Biochemist: The target is a beta-lactamase from Spirochaetales, possibly just one domain: MNAQKGFIKTAEQPIKGLSAEQKAKLNRKGNEFFNKKDIQAAERIFMTTGYSDGLTRIGDYYVLNNEKIKALKFYRLAHNKNKENMLLDEFAAIIRLFI

The starting nanobody, numbered sequentially along its chain, is: QVQLQESGGGLVQAGGSLRLSCAASGSLSGFDEVGWYRQAPGKEREQVAGISSGGSTNYADSVKGRFTISRDNDTVYLQMNSLKPEDTAVYYCAAAIYLGGSGGYFVLYWGQGTQVTVSS

A model of the two together, with the target as the first chain:
Amino acid sequence: MNAQKGFIKTAEQPIKGLSAEQKAKLNRKGNEFFNKKDIQAAERIFMTTGYSDGLTRIGDYYVLNNEKIKALKFYRLAHNKNKENMLLDEFAAIIRLFI
Amino acid sequence: QVQLQESGGGLVQAGGSLRLSCAASGSLSGFDEVGWYRQAPGKEREQVAGISSGGSTNYADSVKGRFTISRDNDTVYLQMNSLKPEDTAVYYCAAAIYLGGSGGYFVLYWGQGTQVTVSS
Repeated sequence: MNAQKGFIKTAEQPIKGLSAEQKAKLNRKGNEFFNKKDIQAAERIFMTTGYSDGLTRIGDYYVLNNEKIKALKFYRLAHNKNKENMLLDEFAAIIRLFI
Repeated sequence: QVQLQESGGGLVQAGGSLRLSCAASGSLSGFDEVGWYRQAPGKEREQVAGISSGGSTNYADSVKGRFTISRDNDTVYLQMNSLKPEDTAVYYCAAAIYLGGSGGYFVLYWGQGTQVTVSS
């Protein structure tokens, strides 16, 4: 994952880690951004919090938009082995067509 | 998604003034604060001013009384008066989520930055 400008920093102190309460607040905001189609904001939030269900939804969005390599990234970040393997099997089948 | 575009930077003599603008190409709905940050060479990026969705403002101690943040729809301004050489930096507009308590802000979008150079 590329380092993203948009993550970090308070006016008073750098954020070193997020509390469970802060993660929950961010995940609620991430869901709101996802529902109003600001996918970039949602993915930046979910990558920071490690929210598996949110990261899976980002992956699903990218599958629906025919960006399956990008979707694979998010399924791996989500630790969603079923969806990760589904894409890997599809990629392997495509590769066999060229051999 | 939101793109932030800064303008208004430049070269100015100490004691002078500049007005920075930040235009948003998209909705700022959902963000708790839009703010101005600055980064001098070799230093960490720091917040200089912020304006909340409800209109409340905040300022770094180093700029209080000299800088004024304001907002008109999807454009945020930073009026910088009585500029000092220490104010020399790249200034960034940022859209952020408030983390609660003393946890500060989580910045989701940054602008590209505008250079401000204050000569003595």

How does it sit?

Structural biologist: All structures and outcomes here are computed, with no binding measured. The binder's CDR3 lays Ile97, Leu99, Phe106 and Leu108 across a hydrophobic patch formed by the target's Leu26, Phe33, Ile45 and Thr48, while its Tyr109 hydrogen-bonds to target Asp38. CDR1 meets the target's Lys29, Phe33 and Lys36.

Biochemist: What would you expect G30D+F106L to do to binding?

Structural biologist: Probably strengthen it, so this becomes the working design. Asp30 trades glycine's backbone hydrogen bond to target Lys29 for a salt bridge with Lys36 and packing on Phe33. The smaller Leu106 keeps target Ile45 and Thr48, exchanging Leu26 for Arg44 as the pose shifts. Either mutation could be responsible.

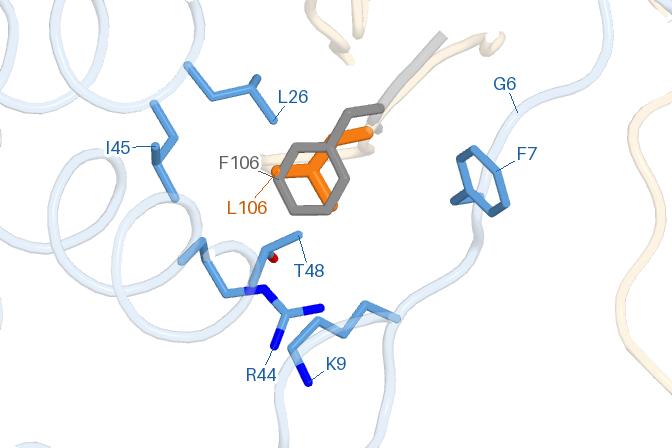
F106L near target Leu26, Arg44, Ile45 and Thr48, with the old side chain gray, the new orange and target residues blue. Only one of the repeated predictions is pictured each time, with dashes for its possible hydrogen bonds; the text goes by what most predictions agree on, which may be fewer bonds.

Biochemist: Is D30G+L108Y beneficial, detrimental or neutral?

Structural biologist: Severely detrimental, by prediction, with no reliable placement on the target. Gly30 cannot form the salt bridge, but the starting design managed with glycine. I therefore suspect tyrosine fits poorly where Leu108 nestles against target Phe33, Arg44 and Ile45.

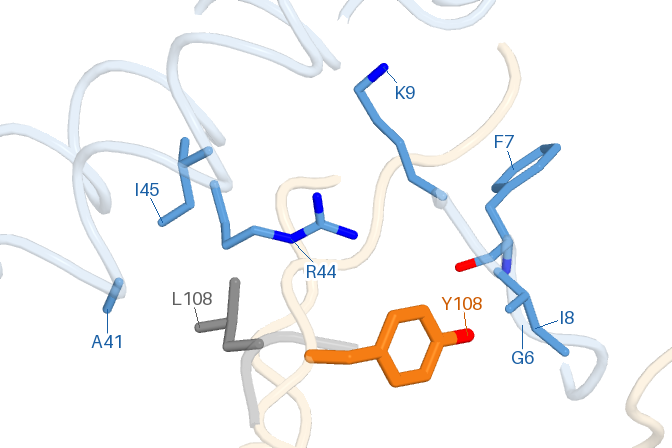
L108Y, laid onto the earlier pose, beside target Ala41, Arg44 and Ile45.

Biochemist: Does G104L+Y109L gain binding?

Structural biologist: No, it is predicted to lose binding. Leu104 settles against target Gly6 in a shifted pose. Leu109 keeps target Gln40 but gives up Asp38 and Ala41; lacking a hydroxyl, it cannot reproduce tyrosine's hydrogen bond, which may contribute.

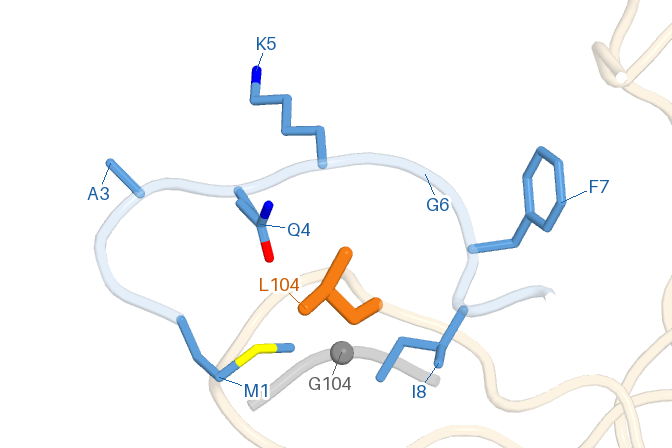
G104L beside target Lys5, Gly6 and Phe7.

Biochemist: Which binds more strongly, D30K+Y109S or the working design?

Structural biologist: The working design, by a wide predicted margin; the variant finds no dependable pose. Lys30 would put positive charge beside target Lys36, and serine is probably too short to replace Tyr109 against target Asp38. Their effects cannot be separated.

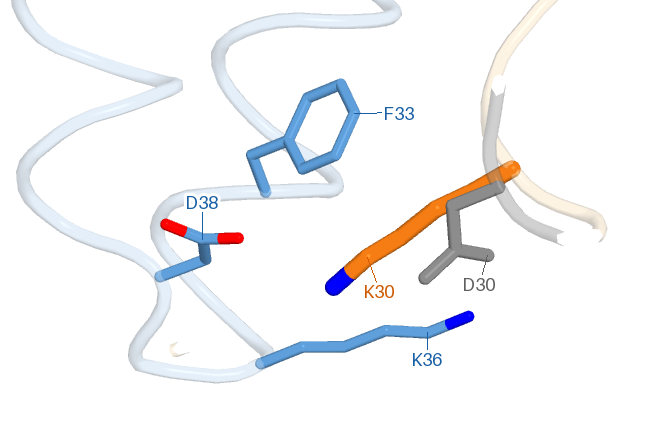
D30K with target Phe33, Lys36 and Asp38.

Biochemist: Is L99Q+G103Y a stronger binder or a weaker one?

Structural biologist: Weaker, in the model. Tyr103 reaches the target's Ile15 and Leu18 and hydrogen-bonds to its Gly17 backbone. But polar Gln99 only skims the surface where leucine rested on target Phe7 and Leu26, and the binder's Gly100 loses a hydrogen bond to target Gln22. The new contacts apparently do not compensate.

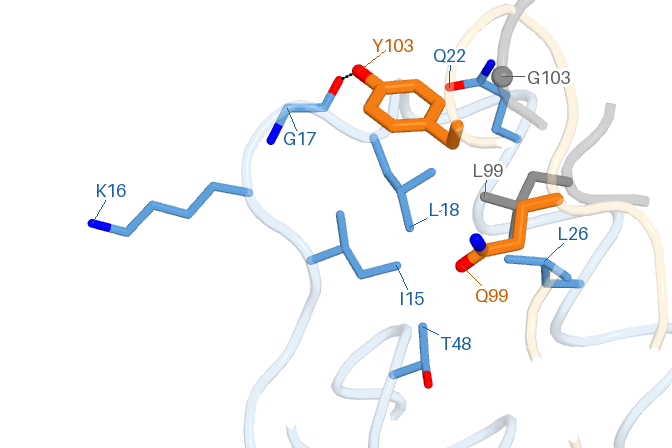
L99Q+G103Y near target Ile15, Gly17, Leu18, Gln22 and Leu26.

Biochemist: What should D30S+N58G+G103S+Y105W do?

Structural biologist: Probably weaken binding. Ser30 still hydrogen-bonds to target Lys36 but loses the charge pairing, one possible cause. Position 58, in CDR2, stays off the interface, Ser103 only grazes the target, and Trp105 contacts target Gln4 instead of Gly6 as the pose moves.

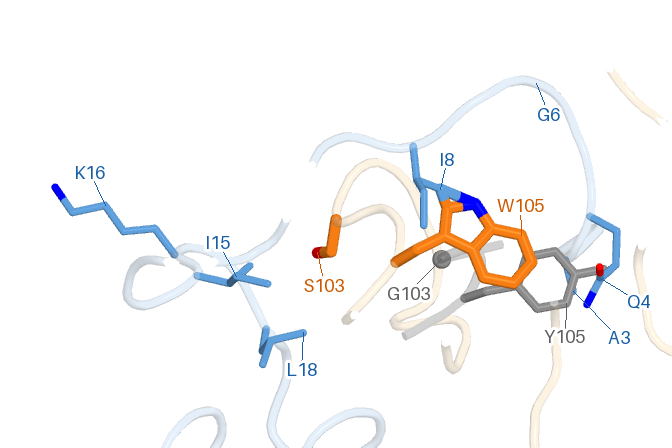
G103S and Y105W near target Gln4, Gly6, Ile15 and Leu18.

Biochemist: How would you label L99I?

Structural biologist: Beneficial, by prediction, and it joins the working design. Residue 99 moves from target Phe7 and Leu26 to Ile8 and Gln22, while the binder's Ile97 gains packing on target Phe33. Branching nearer the backbone may seat the loop better.

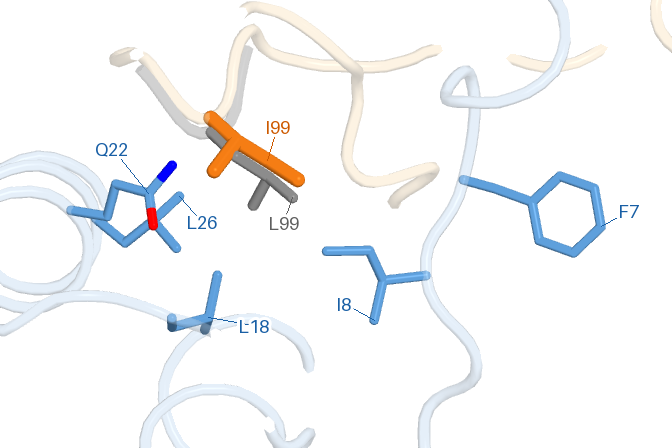
L99I among target Phe7, Ile8, Gln22 and Leu26.

Biochemist: Is Y109R a gain-of-binding variant?

Structural biologist: No, computed binding falls. Arginine forms a salt bridge with target Asp38, but tyrosine's packing on Gln40 and Ala41 disappears, and the binder's Ile97, Ile99 and Val107 lose contacts too. Complementary charge seems a poor substitute for the ring.

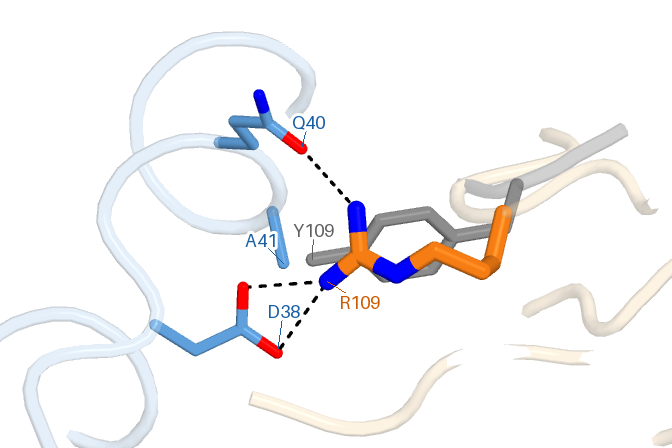
Y109R facing target Asp38, Gln40 and Ala41.

Biochemist: How does G101N rank against the working design?

Structural biologist: They look equivalent in the prediction, so glycine stays. It only brushes target Gln22, and asparagine likewise just brushes Glu21 and Gln22, adding no firm interaction.

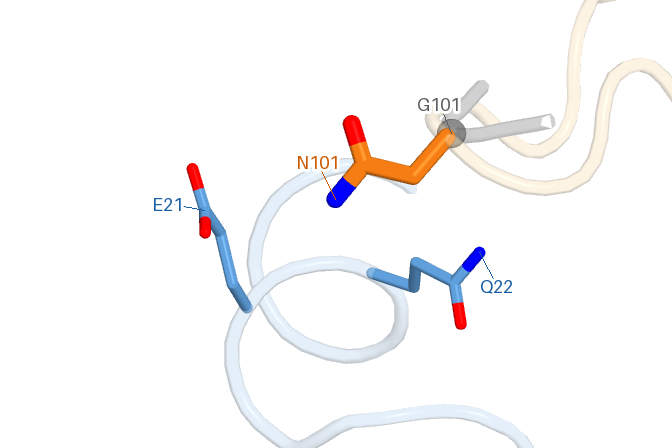
G101N beside target Glu21 and Gln22.

Biochemist: Is Y98R+I99V+V107N+L108A stronger or weaker?

Structural biologist: Much weaker, by prediction, and it cannot be docked convincingly. The original residues rest on the target's Met1, Ile8, Phe7 and Phe33, respectively. Shrinking Leu108 and making Val107 polar plausibly strip away hydrophobic packing, though no mutation is isolated.

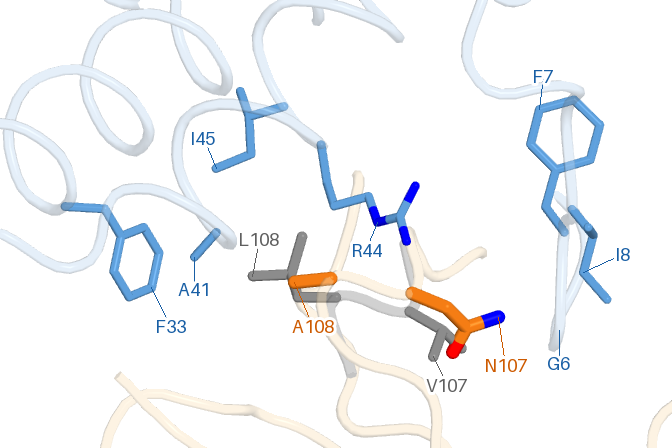
V107N and L108A near target Phe7, Phe33, Arg44 and Ile45.

Biochemist: What do you expect from Y109N?

Structural biologist: Probably much weaker binding. Asparagine loses the hydrogen bond to target Asp38 and the packing on Gln40 and Ala41, merely grazing Arg44. It can hydrogen-bond, but apparently lacks tyrosine's reach and broad face.

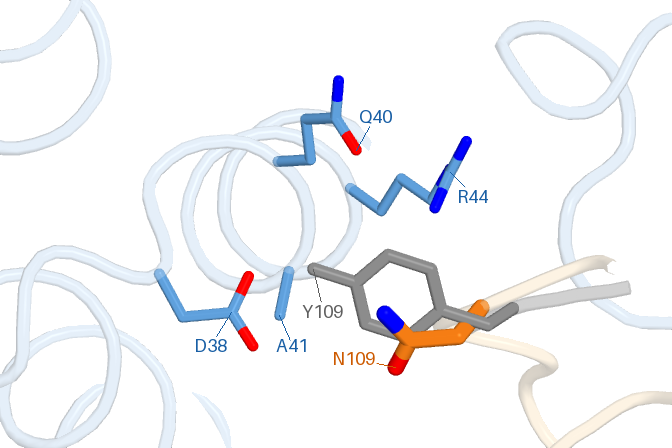
Y109N with target Asp38, Gln40, Ala41 and Arg44.

Biochemist: Which label suits V107I+L108P?

Structural biologist: Detrimental, in the model. The pose shifts, and residue 107 moves from target Phe7 to Ile8. Pro108 contacts target Gln40 and Ala41 but abandons leucine's hold on Phe33, Arg44 and Ile45, which may be the costlier change.

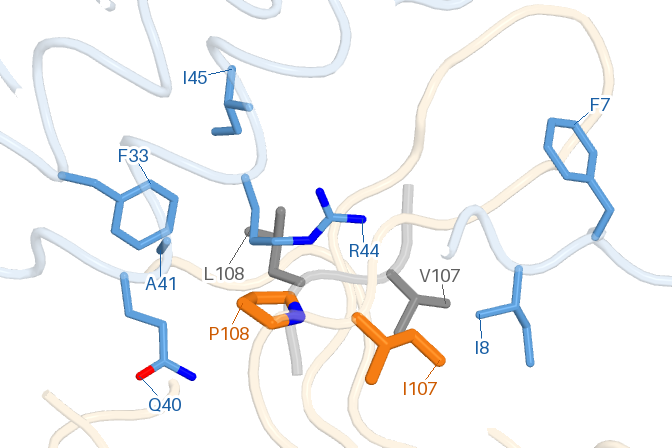
V107I+L108P near target Ile8, Phe33, Gln40, Ala41 and Ile45.

Biochemist: Does G100P+G101E+G104Q+Y105N gain binding?

Structural biologist: Yes, it is predicted to, and all four enter the working design. In an adjusted pose, Pro100 keeps the backbone hydrogen bond to target Gln22 and adds packing on Lys25 and Leu26; it may also stiffen the loop. Glu101 forms a salt bridge with target Lys25, while Gln104 and Asn105 make only glancing contact. Pro100 and Glu101 look the likelier contributors, but credit stays with the group.

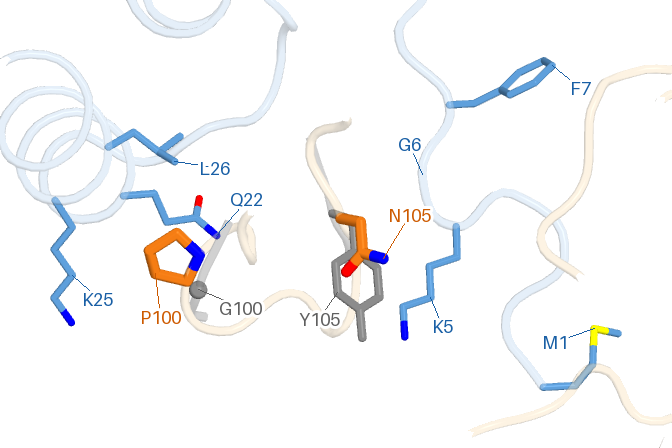
G100P and Y105N near target Gly6, Gln22, Lys25 and Leu26.

Biochemist: Which ranks higher, I99V or the working design?

Structural biologist: Neither; predicted binding is about equal, and isoleucine stays. Ile99 now only skirts target Leu18, Gln22 and Leu26, while valine meets Ile15 in a shifted pose. Either beta-branched side chain seems acceptable.

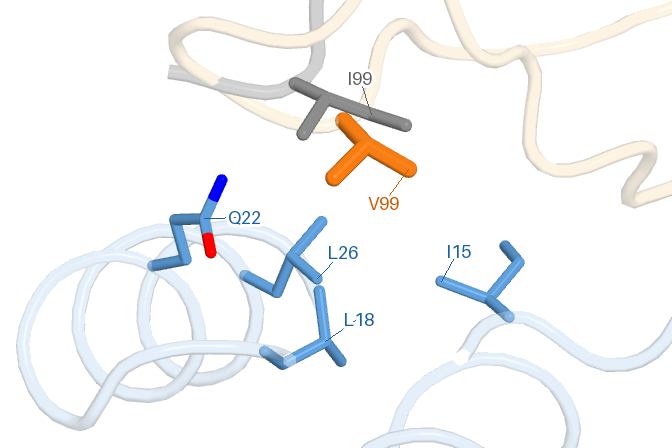
I99V among target Ile15, Leu18, Gln22 and Leu26.

Biochemist: Is V107L a stronger binder or a weaker one?

Structural biologist: Far weaker, by prediction. Valine has only slight contact with target Ile8 and Arg44, whereas leucine presses against Ala41, Arg44 and Ile45. The pose shifts, the binder's Leu108 loses target Phe33 and Ile45, and its Asp30 approaches the like-charged target Glu32. Leu107 seems to displace its neighbour from the patch.

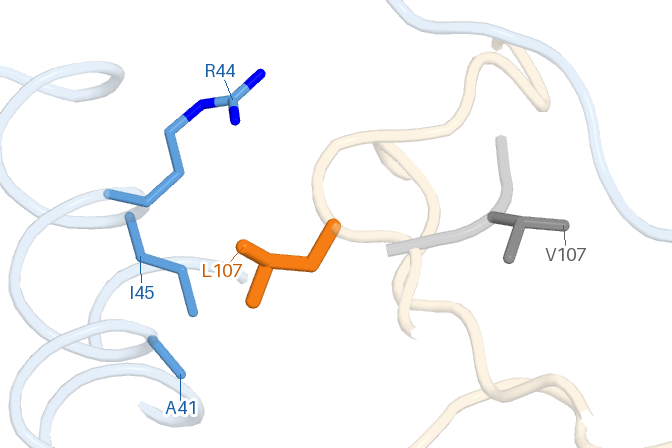
V107L, with the old binder laid onto the new pose, beside target Ala41, Arg44 and Ile45.

Biochemist: What would I99L+G103A+L106F+Y109P do?

Structural biologist: Probably weaken binding greatly. Leu99 and Phe106 both gain packing on target Leu26, and Ala103 remains peripheral. But the pose moves, the binder's Ile97 leaves target Phe33 and Ile45, and Pro109 makes no lasting contact. Losing Tyr109 is a plausible cause, given the single mutations there.

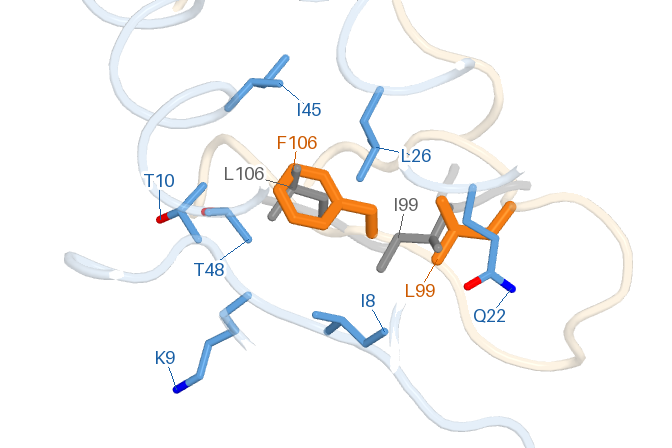
I99L and L106F near target Ile8, Gln22, Leu26, Ile45 and Thr48.

Biochemist: Which design comes out best overall?

Structural biologist: The one carrying G30D+L99I+G100P+G101E+G104Q+Y105N+F106L. It has a confidently modelled interface and is predicted to bind far better than the start: QVQLQESGGGLVQAGGSLRLSCAASGSLSDFDEVGWYRQAPGKEREQVAGISSGGSTNYADSVKGRFTISRDNDTVYLQMNSLKPEDTAVYYCAAAIYIPESGQNLVLYWGQGTQVTVSS

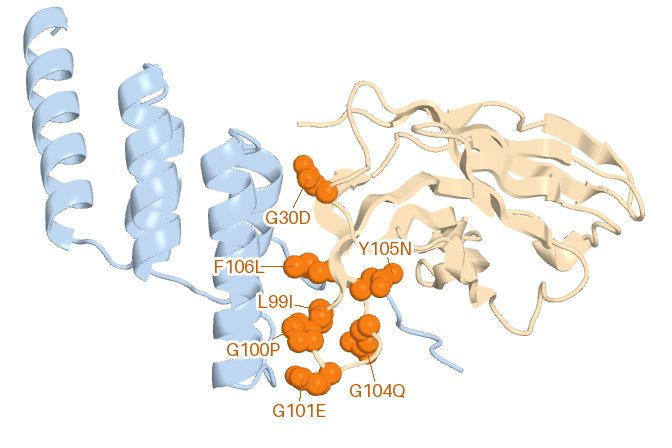
The final complex, target pale blue and binder pale orange, with side chains that differ from the start as orange spheres.

Biochemist: So what does this target want from a binder?

Structural biologist: The predictions favor aliphatic side chains at binder positions 97, 106 and 108, covering the target's patch around Phe33, Ile45 and Thr48, with Phe31 assisting. They favor tyrosine at 109, apparently because it both packs and hydrogen-bonds to target Asp38; every step replacing it fares worse. Position 99 suits isoleucine or valine, and 107 is best left as valine.

Around that core, the favored design sets Asp30, Asp32 and Glu101 against target Lys36, Lys29 and Lys25, respectively, and Pro100 against target Leu26, although none was varied alone in that form. The predictions argue against leucine at 107 and, less directly, against replacing Leu108 or putting positive charge at 30. New contacts seem worth little when they unseat the core.